A methionine on one of the target's helices lies at the centre of this site, its flexible, oily side chain surrounded by binder residues. The target is a rhodanese-related sulfurtransferase from Candidatus Nanohaloarchaeota, possibly one domain of it, and the binder is an 82-residue minibinder.

The target's sequence: MDTITTEELQQLKDSGKPFRLVDVLSIDHFQEEHIQGAVNLPLSDIASEAMDRFDMNDEIIVYCKDKECSASPKAAAKLESIGFQNVKDYEEGLKGWKNAGKPTES

The starting binder: DHFIEMLIKKYSKSYDRVAEMVLKEASKTYSPKEILKVKNFLKKYKYQLLKKVLSKYKHKSSEYIIKQMVIFFNKIVGALLN

Modelled complex:
């Protein structure tokens, strides 16, 4: 399981390289607040929807609430098991992003 | 690319046979409803899944490629049903 730090995620966003930032919590949590540029795909929907929404070669960064949240490592593992090759877990999640003073949206 | 598309055609029937074999074995553990879910997934995404395996193992023997399909399909069974 590959991980990405807050500064690495910022560098990726700044680079202009294409990637998918995926909030794996419920739509309600996503609509309340999410990392700028994220899309929502709840953990429970990954198996049924990921192959329709993403290319298997896409750079995919998954995250959830904070380091204690297990949804994002589970999401990353599930994506890898169905054939996605470039998946990273942003373990610090929404909380870590906000604590670093970085932008969110709703 | 031309080479991968040729391999996709070459292994199309092998894909179907491997899927049938893996699902038959999985049916010893999982319900018919669960097996149908995996069967439908493997049918829907056949091109993408076959292309992924062949792109990774394009210079390997047919025996090796078939072995990797079996491993991959068993991972998919676990991901969809667990």
């Amino acid at each position: 399981m590959d991980t990405i730090t807050t500064e690495e995620l910022q560098q990726l966003k700044d680079s202009g390289k294409p990637f998918r930032l995926v909030d794996v919590l419920s739509i309600d949590h996503f609509q309340e607040e999410h990392i700028q540029g994220a899309v929502n795909l709840p953990l429970s929907d990954i198996a049924s929807e990921a192959m329709d929404r993403f290319d298997m070669n896409d750079e995919i960064i998954v995250y959830c609430k904070d380091k204690e949240c297990s949804a994002s490592p589970k999401a990353a593992a599930k994506l890898e098991s169905i054939g996605f090759q470039n998946v990273k877990d942003y373990e610090e999640g929404l909380k870590g992003w906000k604590n670093a003073g970085k932008p969110t949206e709703s | 690319d031309h080479f991968i598309e040729m391999l996709i055609k070459k292994y199309s029937k092998s894909y179907d046979r491997v899927a049938e074999m893996v699902l038959k074995e999985a049916s010893k553990t999982y319900s018919p409803k669960e097996i149908l879910k995996v069967k439908n997934f493997l049918k829907k995404y056949k091109y993408q899944l076959l292309k992924k395996v062949l792109s990774k193992y394009k210079h390997k023997s047919s025996e090796y490629i078939i072995k990797q399909m079996v491993i991959f399909f068993n991972k998919i069974v676990g991901a969809l049903l667990n």

Every structure and binding effect here is computed, not measured.

The binder's second helix gathers Phe41, Tyr45, Gln48 and Leu49 around that methionine, Met51, while its Lys44 and Tyr45 engage the target's Asp52. Its third helix reaches the target's Ala47, Ile82 and Gly83. All mutations are in the binder, and each step starts from the running best.

## Step 1: Three hydrophobic residues

Phe41 packs against the target's Met51 and Ile82, Phe72 against Ile82 and Gly83, and Leu80 against Ala47. Does predicted binding rise after F41L/F72W/L80I?

No, it falls, and the binder has no reliable placement. Shape may matter as much as oiliness, though we cannot blame any one mutation.

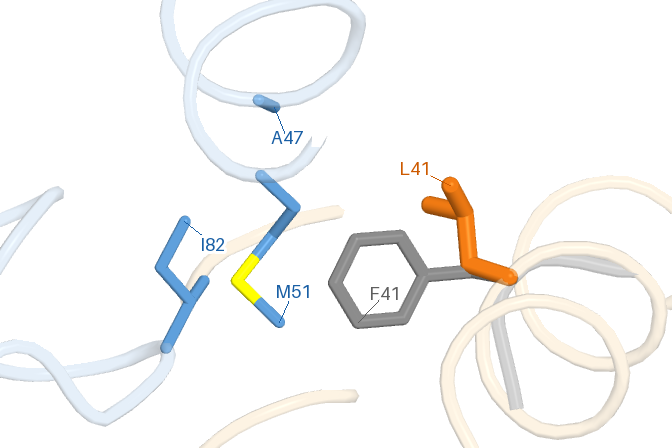
F41L, laid onto the earlier pose near the target's Ala47, Met51 and Ile82, with the old side chain gray, the new orange and target residues blue. Here and below, any dashes link polar atoms that lie close in one sampled model; the description keeps to bonds found in a majority of the models.

## Step 2: Positions 49 and 79

Leu49 rests on the target's Met51, while Ala79 grazes Lys78, Ser81 and Ile82. Is L49Y/A79V predicted to bind more poorly than the running best?

Yes, more poorly, and its pose is uncertain. Both side chains grow, so crowding is plausible.

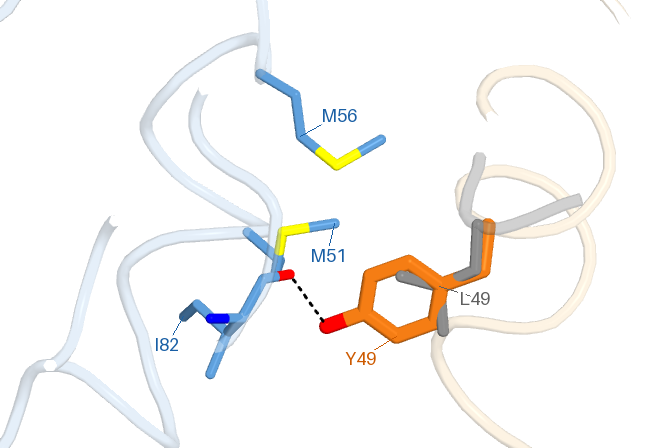
L49Y beside the target's Met51, Met56 and Ile82.

## Step 3: Two shorter side chains

Lys52 lies against the target's Met56, and Leu80 against Ala47. Would K52A/L80S be a predicted gain or loss?

A loss, with no convincing pose. Both mutations remove carbon that probably helps cover the target.

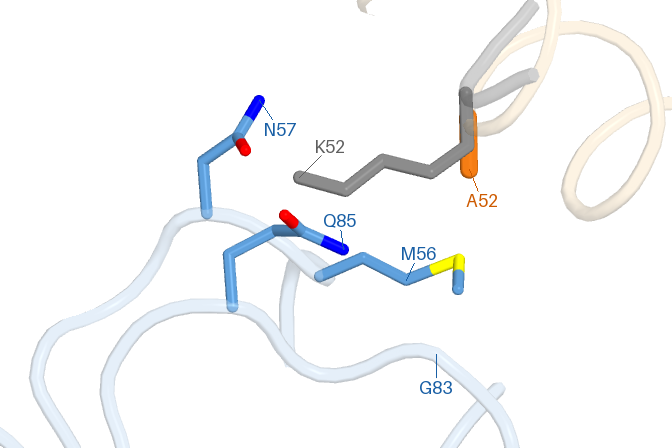
K52A near the target's Met56, Gly83 and Gln85.

## Step 4: A pair of tyrosines

Phe72 covers the target's Ile82 and Gly83, and Leu80 meets Ala47. Could you judge whether F72Y/L80Y makes a better or worse predicted binder?

Neither; it stays comparable. Tyr72 packs on Ile82 and hydrogen-bonds to its backbone but leaves Gly83, while Tyr80 touches Ala47 and Ser48. Gains and losses may cancel, and the starting design remains the running best.

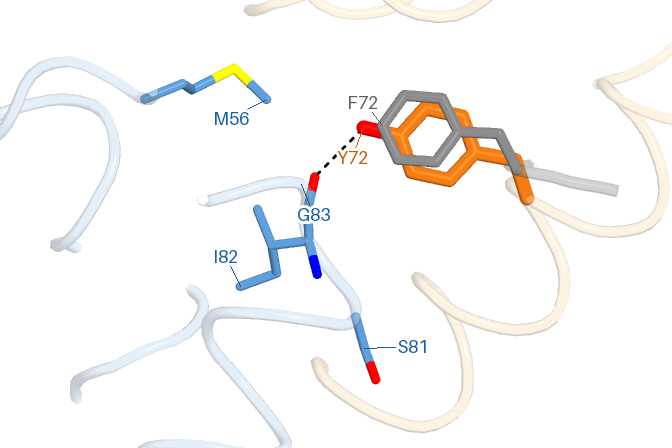
F72Y beside the target's Ser81, Ile82 and Gly83.

## Step 5: Moving a branch

Ile76 only brushes the target's Ser81 and Ile82. Does I76L make the modelled association less stable?

Yes, it does, and the pose becomes doubtful. Such faint contacts explain little, though isoleucine's exact shape may help support the interface.

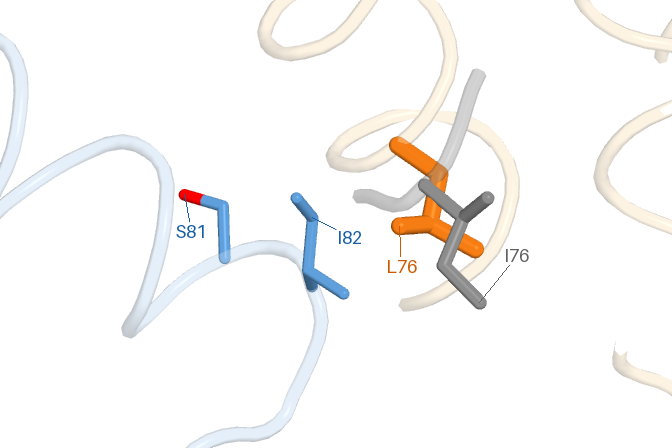
I76L near the target's Ser81 and Ile82.

## Step 6: A ring at 49

Leu49 packs on the target's Met51. Can you tell whether predicted binding rises after L49F alone?

It falls, and no dependable pose emerges. Rings often pair well with methionine, but this spot seems fitted to leucine's size and shape.

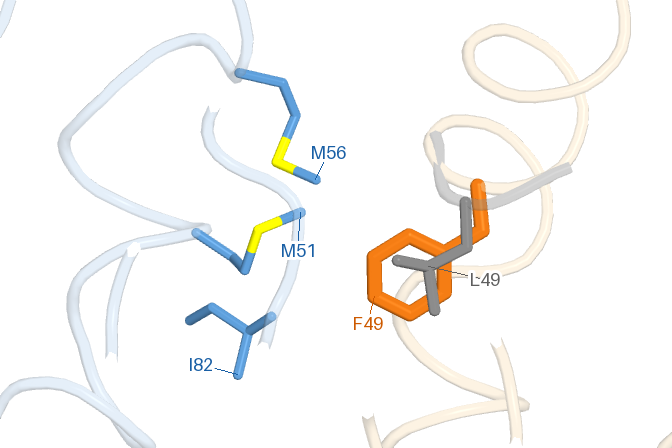
L49F beside the target's Met51, Met56 and Ile82.

## Step 7: Lysine to asparagine

Lys75 hardly reaches the target's Ser81. Is the K75N variant expected to be a poorer binder?

No, a far better one, and it becomes the running best. Asn75 packs against Ser81, Ile76 settles onto Ile82, and Ala79 packs on Lys78 and hydrogen-bonds to it through the backbone. Replacing a long, positive side chain with a short, neutral one probably lets the third helix sit closer.

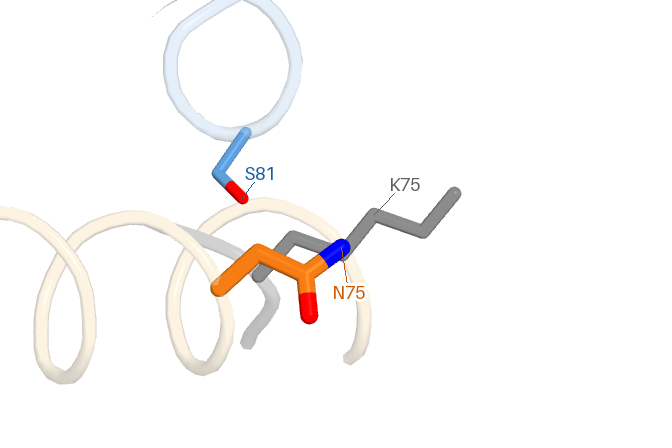
K75N beside the target's Ser81.

## Step 8: Positions 41 and 76

Phe41 now leans on the target's Met51, and Ile76 on Ile82. Would F41R/I76V be a gain or a loss for predicted binding?

A large loss, leaving no trustworthy pose. Arginine brings charge to an oily patch and valine shortens a packing side chain; either could be responsible.

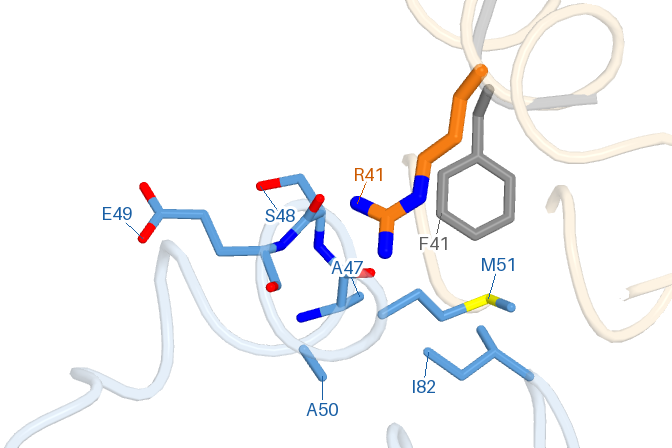
F41R, laid onto the earlier pose, near the target's Ala47, Met51 and Ile82.

## Step 9: Along the second helix

Phe41 and Leu49 touch the target's Met51, and Lys44 forms a salt bridge with Asp52. Could you assess whether F41L/K44R/L49A is predicted to bind better or worse?

Far worse, and the binder cannot be placed with confidence. Arginine keeps the positive charge, so thinner packing around Met51 is the likelier cause, though nothing isolates it.

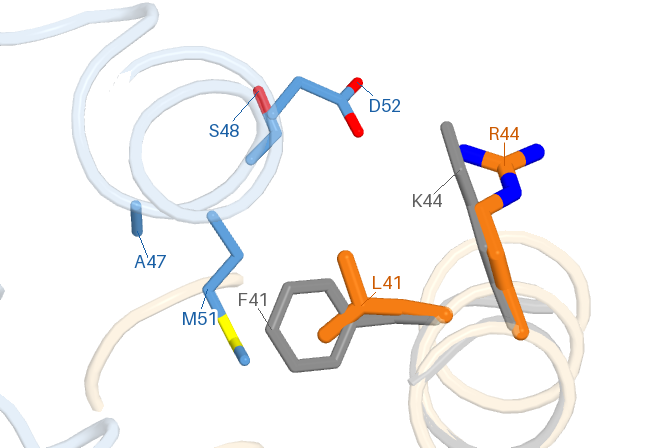
F41L and K44R, laid onto the earlier pose, near the target's Met51 and Asp52.

## Step 10: An amide at 72

Phe72 lies across the target's Ile82 and Gly83. Does F72Q make the computed association less stable?

Yes, it becomes less stable. Gln72 scarcely meets Ile82 and loses Gly83. A flexible, polar side chain seems a poor substitute for a ring's flat face.

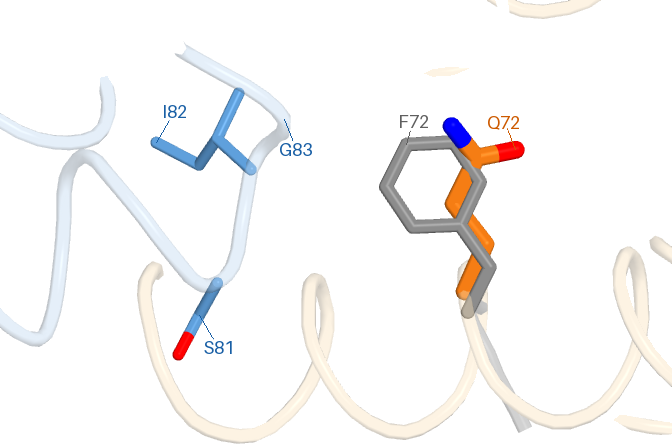
F72Q near the target's Ser81, Ile82 and Gly83.

## Step 11: Leucine at 48

Gln48 packs against the target's Met51. Does predicted binding rise after Q48L?

No, it stays about flat, and the mutation is not kept. Leu48 also packs on Met51, which suggests that extra oiliness adds little here.

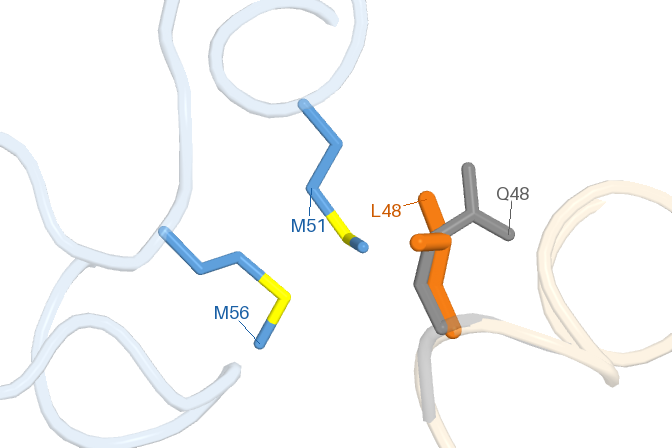
Q48L beside the target's Met51 and Met56.

## Step 12: The binder's tail

The binder's last residue, Asn82, sits in a loop and grazes the target's Lys78. Is N82Q a poorer predicted binder than the running best?

Yes, far poorer. Gln82 makes no lasting contact with the target, but losing so light a touch does not explain so large a drop.

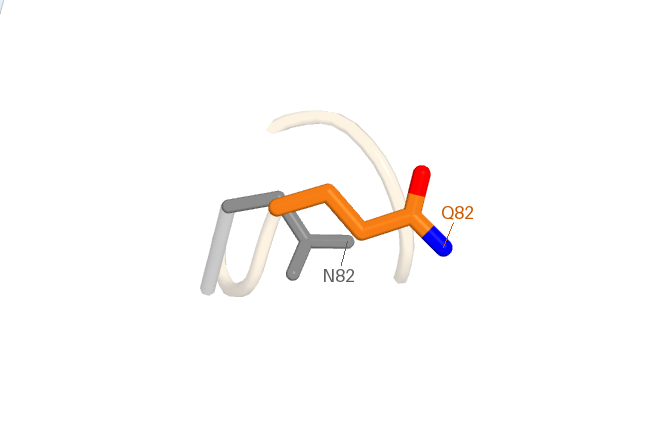
N82Q, with no target residue close enough to be drawn.

## Step 13: Positions 13 and 52

Lys13, on the first helix, has no steady target contact. Lys52 now packs on the target's Met56 and Gly83 and hydrogen-bonds to the Gly83 backbone. Would K13S/K52R be a predicted gain or loss?

A large gain, giving a new running best. Arg52 keeps the hydrogen bond and the Met56 contact and also packs on Gln85, while Ser13 stays off the interface. Arginine's reach and broad tip plausibly suit these target loops, though Ser13 may contribute indirectly.

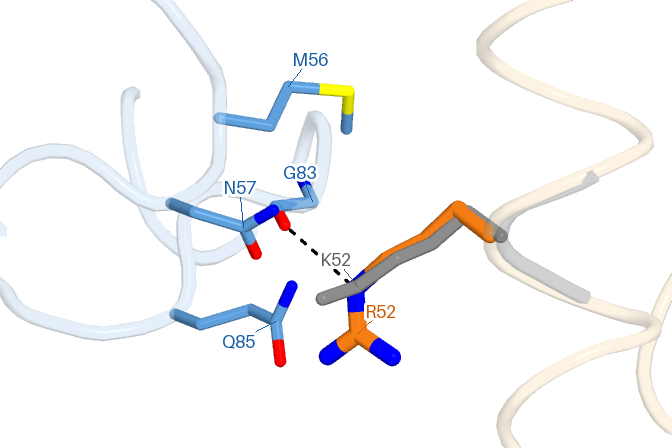
K52R among the target's Met56, Gly83 and Gln85.

## Step 14: Tryptophan and leucine

Leu49 sits against the target's Met51, and Asn75 against Ser81. Could you say whether L49W/N75L makes a better or worse binder in the prediction?

A much worse one, with no settled pose. Tryptophan may fit badly in leucine's place, and leucine may suit the polar Ser81 less well than asparagine does.

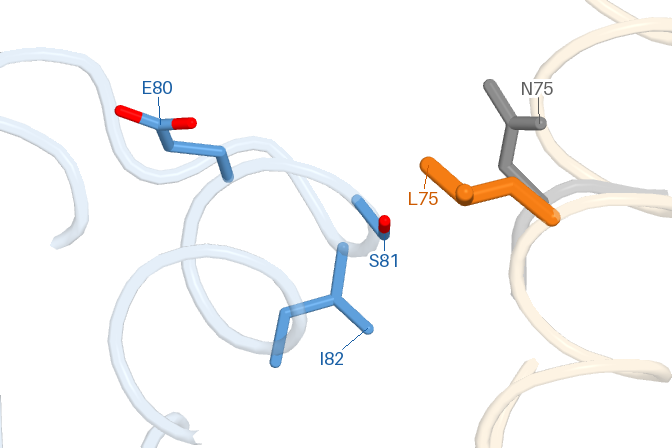
N75L, laid onto the earlier pose, near the target's Glu80, Ser81 and Ile82.

## Step 15: Positions 52 and 72

Arg52 contacts the target's Met56 and Gln85 and hydrogen-bonds to the Gly83 backbone; Phe72 covers Ile82 and Gly83. Does R52K/F72L make the modelled association less stable?

Yes, much less stable. Lys52 retains its packing but loses the hydrogen bond, and Leu72 touches only Ile82. Elsewhere, Phe41 gains the target's Ser48 while Ala79 stops packing on Lys78. Both mutated positions let go of Gly83, which may account for the drop.

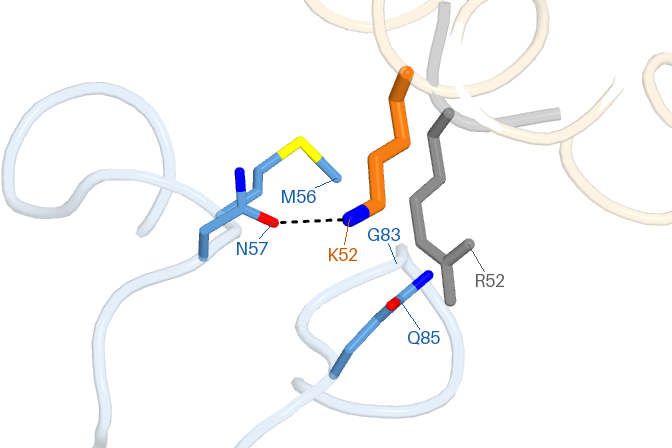
R52K near the target's Met56, Gly83 and Gln85.

## Step 16: Positions 14, 48 and 56

The binder's Ser14 and Lys56 make no steady target contact, while Gln48 touches the target's Met51. Can you determine whether predicted binding rises after S14T/Q48N/K56E?

Yes, it rises, and all three mutations join the running best. Asn48 still packs on Met51, and Thr14 and Glu56 remain off the interface, so the contacts offer no explanation.

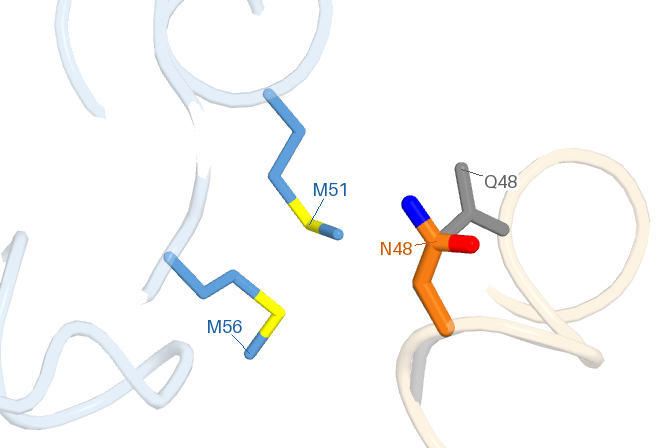
Q48N beside the target's Met51 and Met56.

## Step 17: Along the third helix

Asn75 packs on the target's Ser81 and Ile76 on Ile82, while Ala79 meets Lys78 through packing and a backbone hydrogen bond. Is N75D/I76V/A79Y expected to bind more poorly?

Yes, far more poorly, and its placement is unreliable. Added charge, shorter packing or a bulky ring could each disturb this closely seated helix.

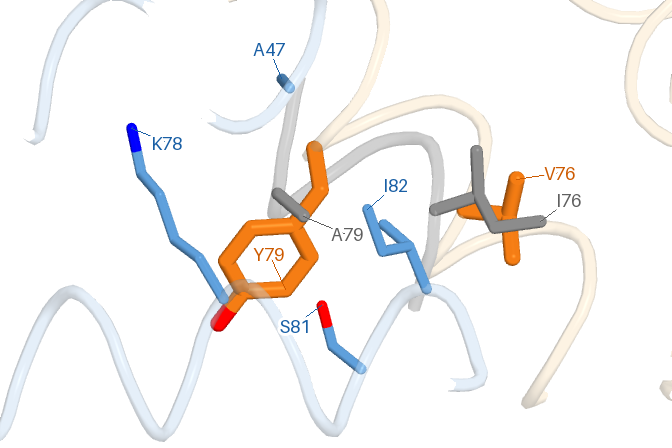
A79Y and I76V near the target's Ala47, Lys78, Ser81 and Ile82.

## What does this target want?

The best design overall comes from step 16 and carries K13S/S14T/Q48N/K52R/K56E/K75N. It has a confidently modelled interface and is predicted to bind far better than the start.

Its sequence: DHFIEMLIKKYSSTYDRVAEMVLKEASKTYSPKEILKVKNFLKKYKYNLLKRVLSEYKHKSSEYIIKQMVIFFNNIVGALLN

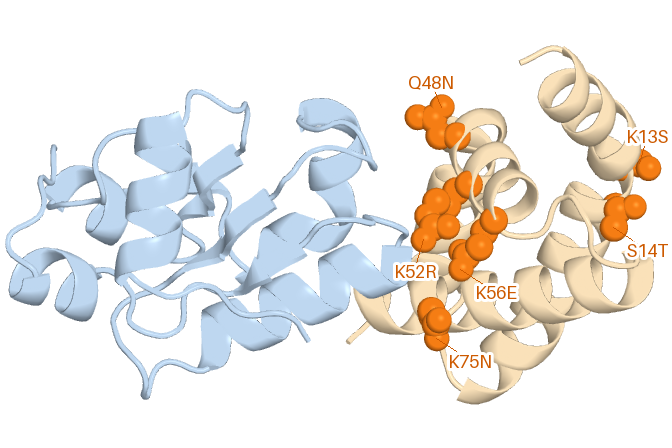
The final complex, with the target pale blue, the binder pale orange and side chains that differ from the start as orange spheres.

Around the target's Met51, the predictions favor well-fitted hydrophobic packing from Phe41, Tyr45 and Leu49, with position 48 accepting an amide or leucine. Lys44 and Tyr45 supply a salt bridge and a hydrogen bond to the target's Asp52, though neither is tested alone. At binder position 52 they favor a long side chain, apparently arginine, that packs on Met56 and Gln85 and hydrogen-bonds to the Gly83 backbone.

On the third helix, they favor a phenylalanine-sized ring at 72 over the target's Ile82 and Gly83, and a short, neutral asparagine at 75 against Ser81. Ile76 against Ile82, a small Ala79 against Lys78, and Leu80 against Ala47 and Ser48 complete that face.

The clearest things to avoid, each predicted to weaken binding on its own, are phenylalanine at 49, glutamine at 72, lysine at 75, leucine at 76 and, for reasons unknown, glutamine at the binder's last position. Replacing Phe41 or enlarging Ala79 also looks risky, though that evidence comes only from combined mutations.